# Shaping a nanobody against a virion structural protein

How does a binder recognize a surface made largely of leucines and peptide backbone? That is the problem at this site on a virion structural protein, where leucine-rich strands lie beside a flexible-looking loop. Nonpolar side chains offer area to bury but little sense of direction, while backbone hydrogen bonds demand precise geometry.

The target sequence: MAVGPYVTRATQMVDGGLALPAYDYVSNTYTGTNLTQSVYKLGGASGTTVATATMTYDSNDNLLTLTLE

The starting binder, a 126-residue nanobody: EVQLLESGGGLVQAGDSLRLSCAASGRTLGIVVTGWFRQAPGKEREFVAAILNLLGITYYADSVKGRFTISRDNAKNTVYLQMNSLKPEDTAIYYCAAAREFSYEEFLNRGLADYWGQGTQVTVSS

Co-folded model of the target and the binder:
């Protein structure tokens, strides 16, 4: 049973291309309106995590850091 | 490791446009920010523009806002700087820079990056 890639949430983000391995699913976590974590997977929602991006923001909601592991 | 190759520089007249390219090669997985800095003779290197590869968020120095646009082509591992309405004060060597972690303070304010290109000259005559 295959559900197509979870692309609808990812299509609103400009993909980094250079930074990421192949993936077909993204799980996003927000704090308020700020995106604070994106988990990228290959093999859908139950697939293997291939990257995790973590973001922090200043008090004006400007991005301070982005790390990828 | 990672090599950054700038191209597209040249001699133009005030009001003209140029597009710079920064082609990345090597182990480019994990690069999260790419940007442009410039250095005019006798001056300190200054930030021009940056783009976050994952989020597509862009940053610009106040002196270039509205005239310069940074963008990327994922298929070619290339970041572009479109420079419109060029002025003589834009004359500088333009350097591409990239980093595996983004910190606004370190990258934009301090110009600290993991990888640097060799630079491409832009000269704007009046």
């Amino acid at each position: 049973m295959a559900v197509g890639p979870y692309v609808t949430r990812a299509t609103q983000m400009v993909d980094g291309g250079l930074a990421l391995p192949a993936y077909d699913y993204v799980s996003n976590t927000y704090t308020g309106t700020n995106l604070t974590q994106s988990v990228y997977k290959l093999g859908g929602a139950s697939g293997t995590t291939v990257a995790t991006a973590t973001m922090t923001y200043d008090s004006n909601d400007n991005l301070l850091t982005l790390t990828l592991e | 490791e990672v090599q950054l190759l700038e191209s597209g520089g040249g001699l133009v007249q005030a009001g003209d446009s140029l597009r710079l390219s920064c082609a990345a090669s090597g182990r480019t997985l994990g690069i999260v920010v790419t940007g442009w800095f410039r250095q005019a003779p006798g001056k300190e290197r200054e930030f021009v523009a940056a783009i976050l590869n994952l989020l597509g968020i862009t940053y610009y120095a106040d002196s270039v806002k509205g005239r310069f646009t940074i963008s990327r082509d994922n298929a070619k591992n290339t970041v572009y700087l479109q420079m419109n309405s060029l002025k003589p004060e834009d004359t500088a060597i333009y350097y591409c820079a990239a980093a595996r972690e983004f910190s606004y303070e370190e990258f934009l304010n301090r110009g600290l990056a993991d990888y640097w290109g060799q630079g491409t000259q832009v000269t704007v005559s009046s």

All structures here are models, and the effects on binding are estimates that no experiment has checked. Residues are numbered sequentially along each chain, without an antibody numbering scheme. The starting design has no reliable pose on the target, and it serves as the first lead.

## Design 1: Thr28Asn/Ile31Asp/Ile57Thr

Thr28Asn and Ile31Asp in CDR1, with Ile57Thr in CDR2, give a predicted loss against the starting design. Both isoleucines become polar, which might suit a leucine-rich surface poorly. Neither design docks reliably, however, so there are no contacts to test that idea.

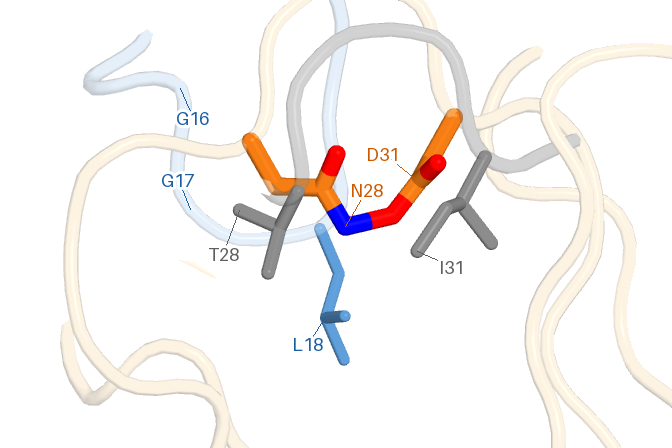
Thr28Asn and Ile31Asp with target Gly16, Gly17 and Leu18, showing old side chains in gray, new ones in orange and target residues in blue. Each close-up shows one of several predicted models, with close polar atoms joined by dashes; some don't hold up in repeat predictions, and the text doesn't count them.

## Design 2: Gly30Leu/Asn53Val/Phe102Pro

Combining Gly30Leu, Asn53Val and Phe102Pro, one change in each CDR, also brings a predicted loss. Leucine restricts a flexible glycine position, and proline removes both an aromatic ring and a backbone NH. With the pose still uncertain, the cause remains open.

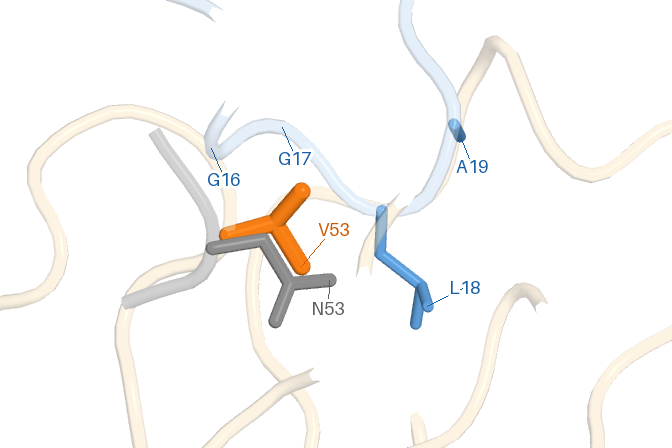
Asn53Val with target Gly16, Gly17, Leu18 and Ala19.

## Design 3: Leu54His

Leu54His in CDR2 is a predicted loss on its own. This position may prefer an aliphatic side chain to a polar ring, though no dependable contacts support the inference. The starting design remains the current lead.

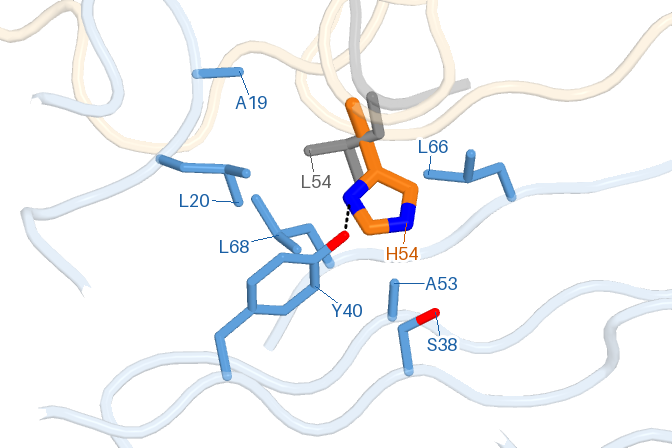
Leu54His with target Ala19, Leu20, Tyr40, Leu66 and Leu68.

## Design 4: Leu29Arg/Ile57Lys

Leu29Arg in CDR1 and Ile57Lys in CDR2 produce a predicted gain, and both are carried forward. A defined pose now appears. Binder Arg29 hydrogen-bonds to the backbone of target Leu20 and rests against Leu20 and Pro21, while Lys57 finds no consistent partner.

Arginine combines a long hydrocarbon stem with a hydrogen-bonding tip, a plausible match for a loop offering nonpolar side chains and exposed backbone. That makes it the likelier contributor, although the two changes are never separated.

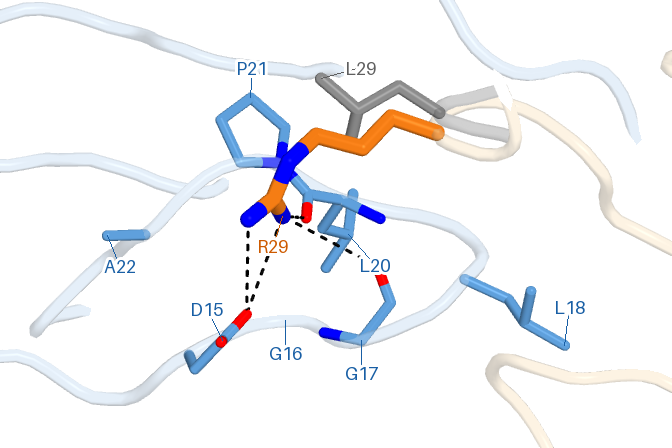
Leu29Arg with the target loop, including Leu18, Leu20 and Pro21.

## Design 5: Val32Ile/Leu52Glu

Val32Ile in CDR1 with Leu52Glu in CDR2 causes a large predicted loss, and the pose becomes unreliable. In the current lead, Val32 sits against target Leu66 and Leu68, and Leu52 grazes Leu63 and Leu66. Isoleucine could crowd the first patch, or glutamate could pay for bringing charge to the second.

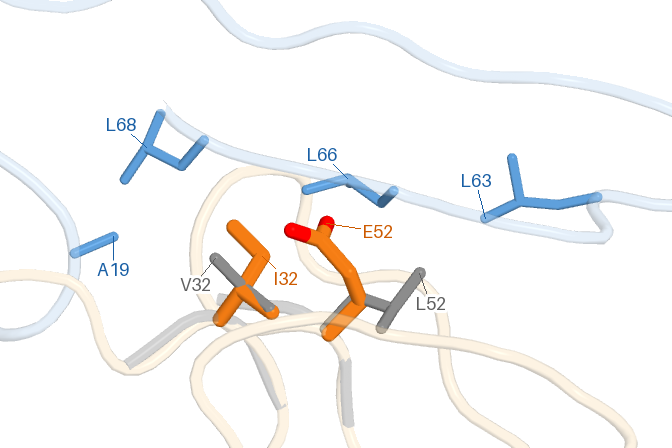
Val32Ile and Leu52Glu laid onto the earlier pose, with target Leu63, Leu66 and Leu68.

## Design 6: Ile31Thr/Leu54Gly/Tyr59Trp

A large predicted loss follows Ile31Thr/Leu54Gly/Tyr59Trp, with no dependable pose left. Binder Ile31 only brushes target Leu18 and Ala19 in the current lead, as Tyr59 does Leu63. Leu54 makes fuller contact, with target Ala19 and Leu20, so deleting its side chain is a reasonable but unproven explanation.

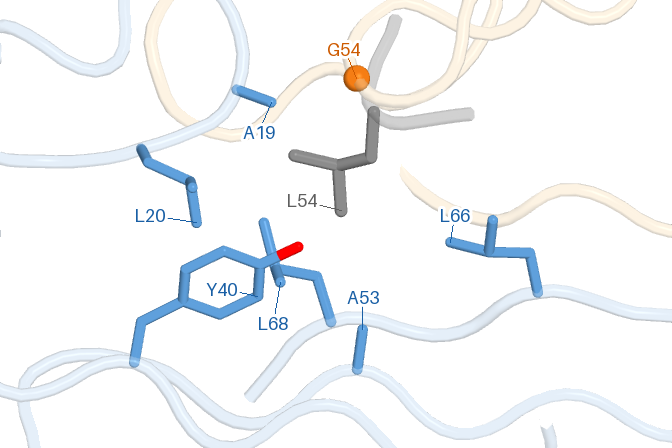
Leu54Gly laid onto the earlier pose, with target Ala19, Leu20, Leu66 and Leu68.

## Design 7: Val32Lys/Tyr59Val

Val32Lys paired with Tyr59Val in CDR2 is a large predicted loss, and docking is again uncertain. Lysine puts a long, charged chain where valine meets target Leu66 and Leu68, which is probably costly. Shortening Tyr59 may also sacrifice its light touch on target Leu63.

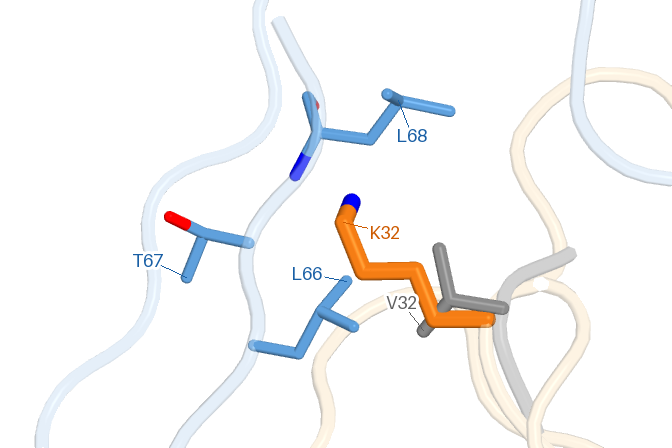
Val32Lys laid onto the earlier pose, with target Leu66, Thr67 and Leu68.

## Design 8: Ile31Leu/Glu101Asp/Tyr104Phe

Ile31Leu, with Glu101Asp and Tyr104Phe in CDR3, yields a large predicted loss and unsettles the pose. In the current lead, Ile31 skims the target loop, Glu101 leans on target Thr67, and Tyr104 meets target Leu64 through packing and a hydrogen bond between backbones. All three changes are conservative, and these contacts do not explain so large an effect.

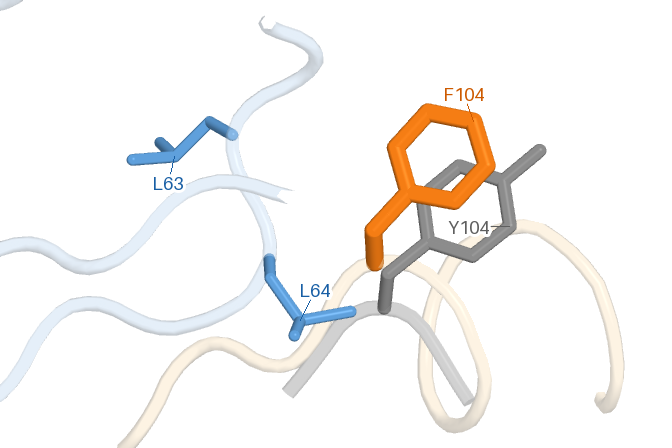
Tyr104Phe with target Leu63 and Leu64.

## Design 9: Glu101Tyr/Phe102Ser

Glu101Tyr/Phe102Ser in CDR3 leads to a large predicted loss, without a trustworthy pose. Binder Phe102 had covered target Leu63, Thr65 and Leu66 while its backbone bonded to that of Leu66. Serine can still make a backbone bond but cannot replace the ring's surface. Tyrosine may also fit poorly where Glu101 met target Thr67.

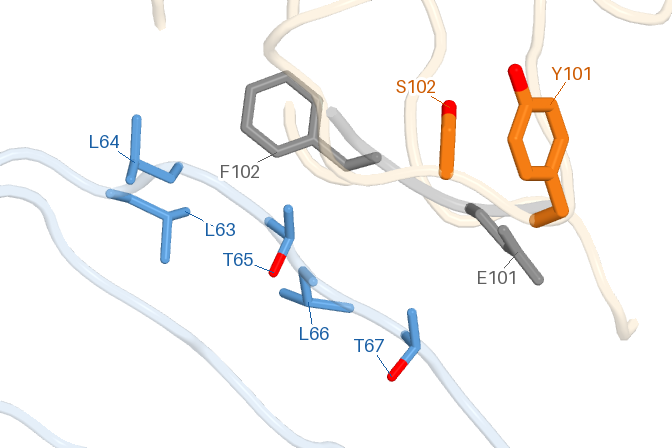
Glu101Tyr and Phe102Ser laid onto the earlier pose, with target Leu63 through Thr67.

## Design 10: Val32Tyr

Val32Tyr alone brings a large predicted loss and leaves the binding mode unresolved. Because nothing else changes, position 32 is directly implicated. Valine's contact with target Leu66 and Leu68 probably leaves too little room for a ring, and tight space would also fit the isoleucine and lysine results.

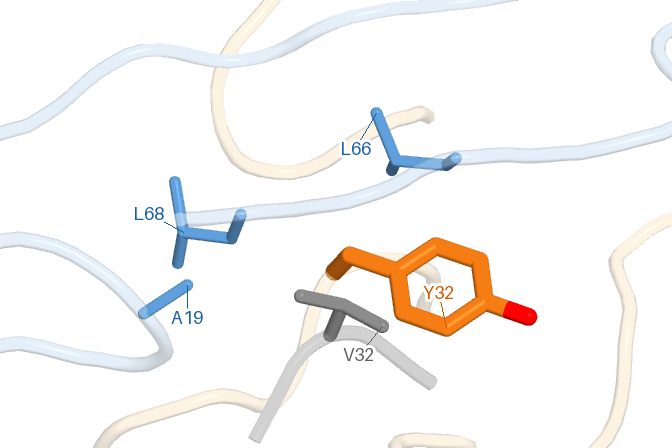
Val32Tyr with target Ala19, Leu66 and Leu68.

## Design 11: Gly30Ile/Phe102Leu/Tyr104Glu

With Gly30Ile/Phe102Leu/Tyr104Glu, the predicted loss is large and no clear pose survives. All three positions make backbone-to-backbone hydrogen bonds in the current lead: Gly30 with target Leu18 and Ala19, Phe102 with Leu66, and Tyr104 with Leu64. Side chains influence whether a backbone can reach its partner, so either CDR1 or CDR3 could be disturbed. Two aromatic rings disappear as well.

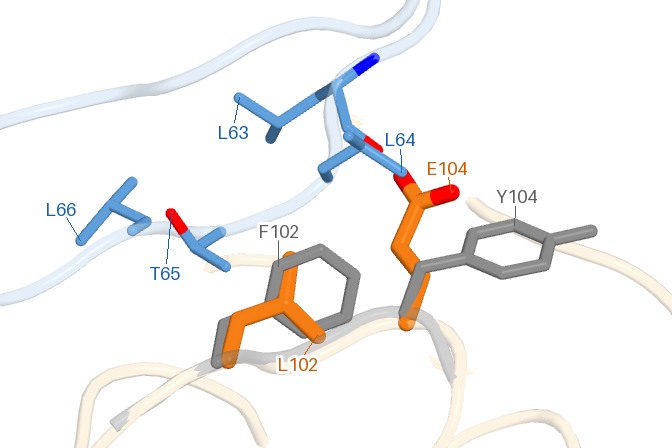
Phe102Leu and Tyr104Glu laid onto the earlier pose, with target Leu63 through Leu66.

## Design 12: Gly30Ser/Leu52Met

Gly30Ser/Leu52Met results in a large predicted loss, again with uncertain docking. Methionine preserves the nonpolar character of a residue that only grazes target Leu63 and Leu66. Suspicion therefore falls on position 30, where even a small side chain might obstruct the backbone's approach to target Leu18 and Ala19.

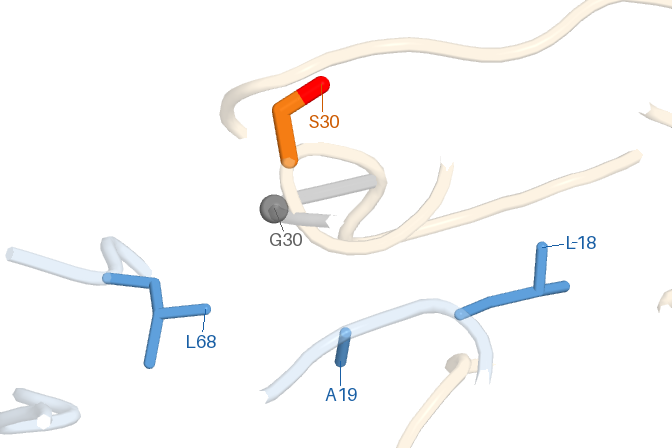
Gly30Ser laid onto the earlier pose, with target Leu18, Ala19 and Leu68.

## Design 13: Asn53Leu

Asn53Leu in CDR2 delivers a predicted gain and joins the current lead. Both the old and new residues lie against target Leu18. The improvement plausibly comes from a better chemical match, since leucine buries hydrocarbon where asparagine brings an amide that needs hydrogen-bond partners. Valine at this position accompanied a loss in design 2, but two other changes obscure that comparison.

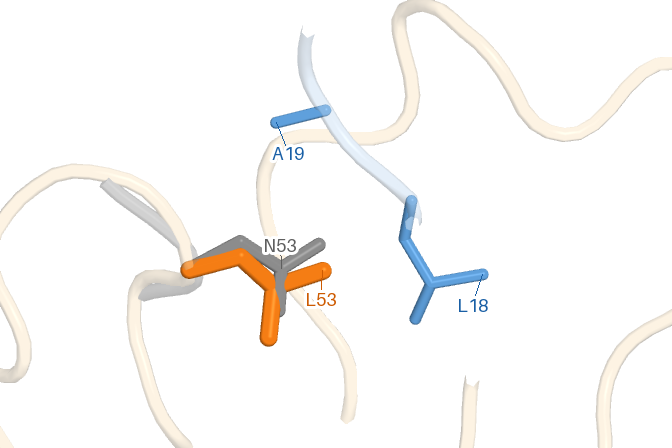
Asn53Leu with target Leu18 and Ala19.

## Design 14: Val33Ile/Thr34Val/Leu112Glu

Val33Ile and Thr34Val in CDR1, with Leu112Glu in CDR3, make a predicted gain, and all three are kept. Positions 33 and 112 have no lasting target contact before or after, and position 34 still only skims target Leu18. Elsewhere, binder Leu52 settles against target Leu66, and framework Asn74 reaches target Gly17. The effect may be indirect, through the way the binder's loops are supported.

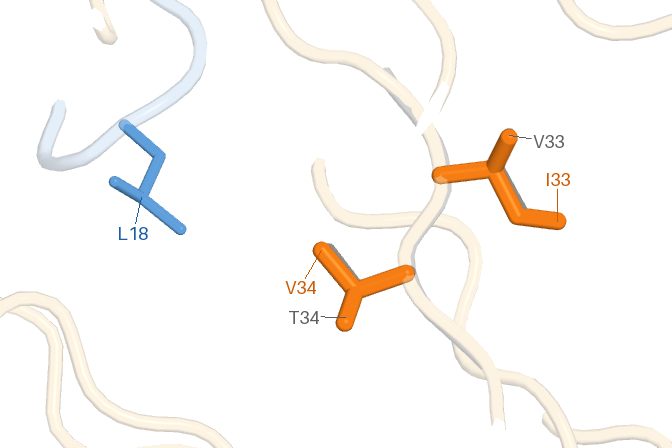
Val33Ile and Thr34Val with target Leu18.

## Design 15: Leu54Ile

Leu54Ile leaves predicted binding essentially unchanged, so the current lead keeps leucine. Both isomers contact target Ala19, Leu20 and Leu66, and isoleucine also reaches Leu68. An added contact need not improve a design. Together with the histidine and glycine results, this suggests that position 54 needs aliphatic bulk but tolerates different branching.

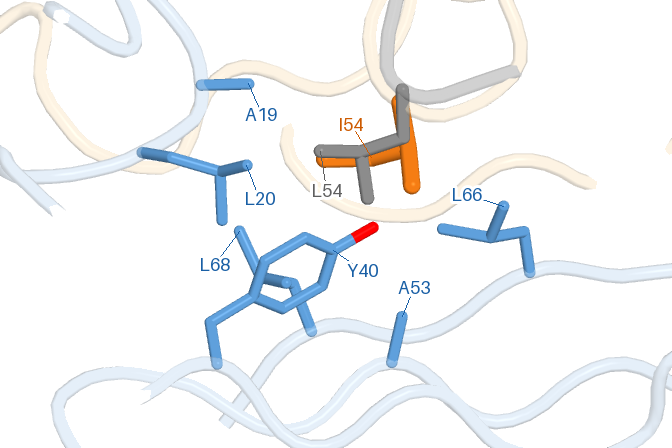
Leu54Ile with target Ala19, Leu20, Leu66 and Leu68.

## Design 16: Gly56Asp/Tyr59Trp/Leu108Ile

A predicted gain comes from Gly56Asp and Tyr59Trp in CDR2 with Leu108Ile in CDR3, and the trio enters the current lead. Trp59 packs against target Leu63, which tyrosine only brushed, while positions 56 and 108 still lack steady contacts. Binder Phe102 adds target Leu64, and Glu101 leaves target Thr67.

The broader indole ring is an attractive explanation, but it is not tested alone. Its presence in design 6 shows how a change can appear in both a loss and a gain, depending on its company.

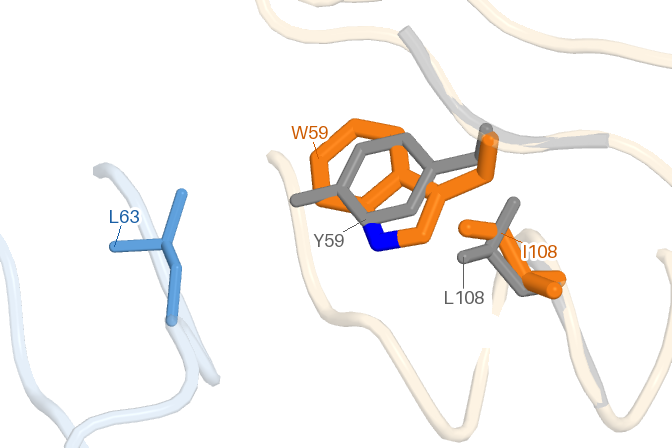
Tyr59Trp and Leu108Ile with target Leu63.

## Design 17: Gly30Val/Val32Phe/Phe102Asn

Gly30Val/Val32Phe/Phe102Asn incurs a large predicted loss, and the pose is no longer credible. Valine adds bulk where Gly30 bonds to target Leu18 and Ala19, and phenylalanine enlarges the residue facing target Leu66 and Leu68. Asparagine replaces the ring spanning target Leu63 through Leu66. Any of these could be enough.

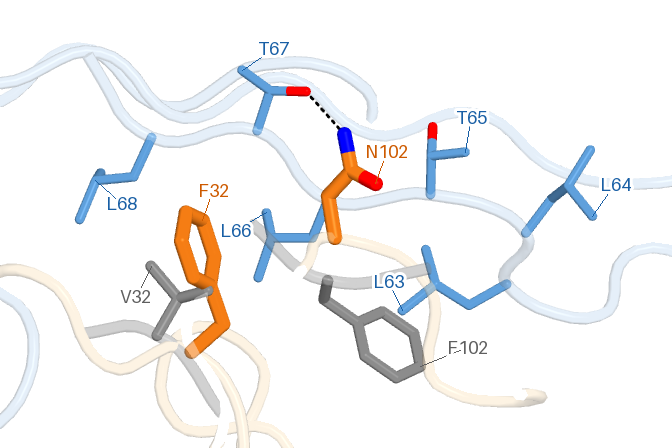
Val32Phe and Phe102Asn laid out with target Leu63 through Leu68.

## Design 18: Leu52Ile/Ser103Thr/Tyr104Phe

Leu52Ile/Ser103Thr/Tyr104Phe registers a predicted loss. Binder residue 52 shifts from target Leu66 to Leu63, while residue 103 still only grazes Leu64 and Thr65. Phe104 keeps the backbone bond to target Leu64 but loses tyrosine's packing there. Glu101 regains target Thr67, apparently without making up for the altered leucine contacts.

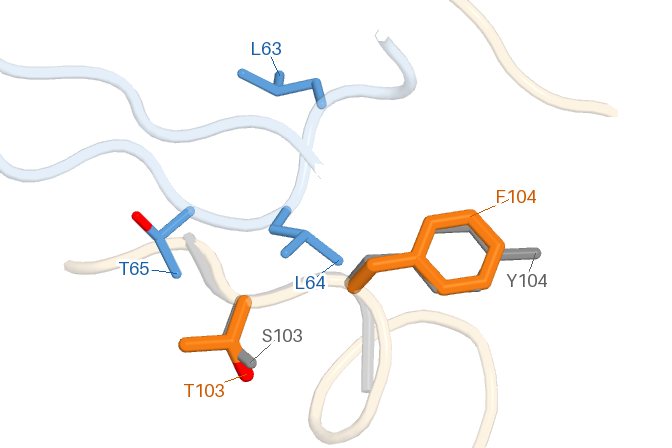
Ser103Thr and Tyr104Phe with target Leu63, Leu64 and Thr65.

## Design 19: Thr28Asp/Phe102Leu

Thr28Asp/Phe102Leu comes out as a predicted loss. Asp28 has only a marginal contact with target Leu18, where threonine packed. Leu102 retains target Leu63, Thr65 and Leu66, including the backbone bond, but gives up Leu64.

CDR1 also rearranges: binder Ala24 and Ile31 now pack against target Leu18, and Ile31 bonds to its backbone as Arg29 stops doing so. Either the charge near Leu18 or the reduced strand coverage could account for the result.

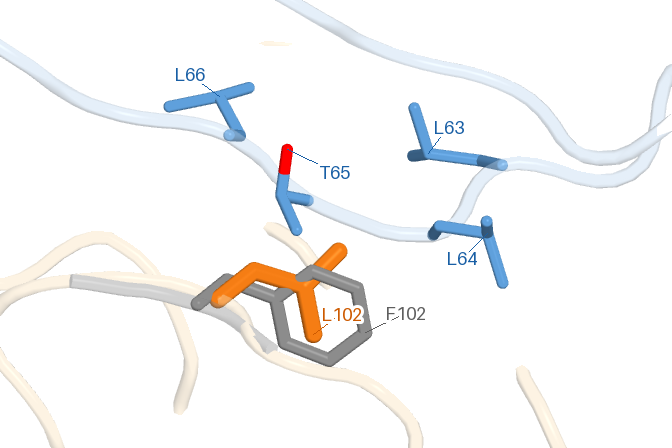
Phe102Leu with target Leu63 through Leu66.

## The best design overall

Design 16 is the best of the run, carrying Leu29Arg/Val33Ile/Thr34Val/Asn53Leu/Gly56Asp/Ile57Lys/Tyr59Trp/Leu108Ile/Leu112Glu. It represents a large predicted gain over the start, although its modeled interface is only moderately certain.

Its sequence: EVQLLESGGGLVQAGDSLRLSCAASGRTRGIVIVGWFRQAPGKEREFVAAILLLLDKTWYADSVKGRFTISRDNAKNTVYLQMNSLKPEDTAIYYCAAAREFSYEEFINRGEADYWGQGTQVTVSS

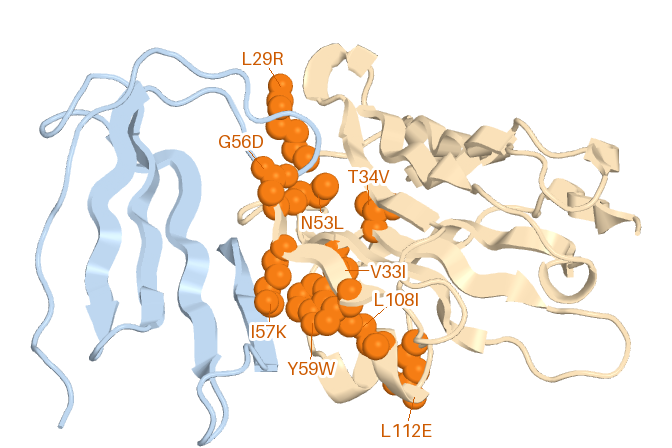
The final complex, with the target in pale blue, the binder in pale orange and side chains that differ from the start as orange spheres.

## What this target wants from a binder

The predictions favor a binder that pairs with the backbone of both the loop and the strand while covering their leucines. At the target loop, binder Arg29 and Gly30 bond to the backbone of Leu18, and Gly30 also to Ala19. Arginine's long side chain lies along target Leu20 and Pro21. Thr28, Leu53 and framework Asn77 surround target Leu18, with a single change supporting leucine over asparagine at 53.

At the target strand, the models favor aromatic Phe102 and Tyr104, whose backbones pair with Leu66 and Leu64. Compact Val32 suits target Leu66 and Leu68, and binder Leu52 and Leu55 add cover on Leu66. Leucine or isoleucine at 54 bridges loop and strand, while Trp59 and Lys57 rest against target Leu63.

The predictions argue against enlarging Val32, giving position 30 a side chain, removing the aliphatic bulk at 54, shrinking Phe102 or placing charge directly against the leucines. Of these warnings, only those at 32 and 54 have support from single changes, and the rest are inferred from combinations.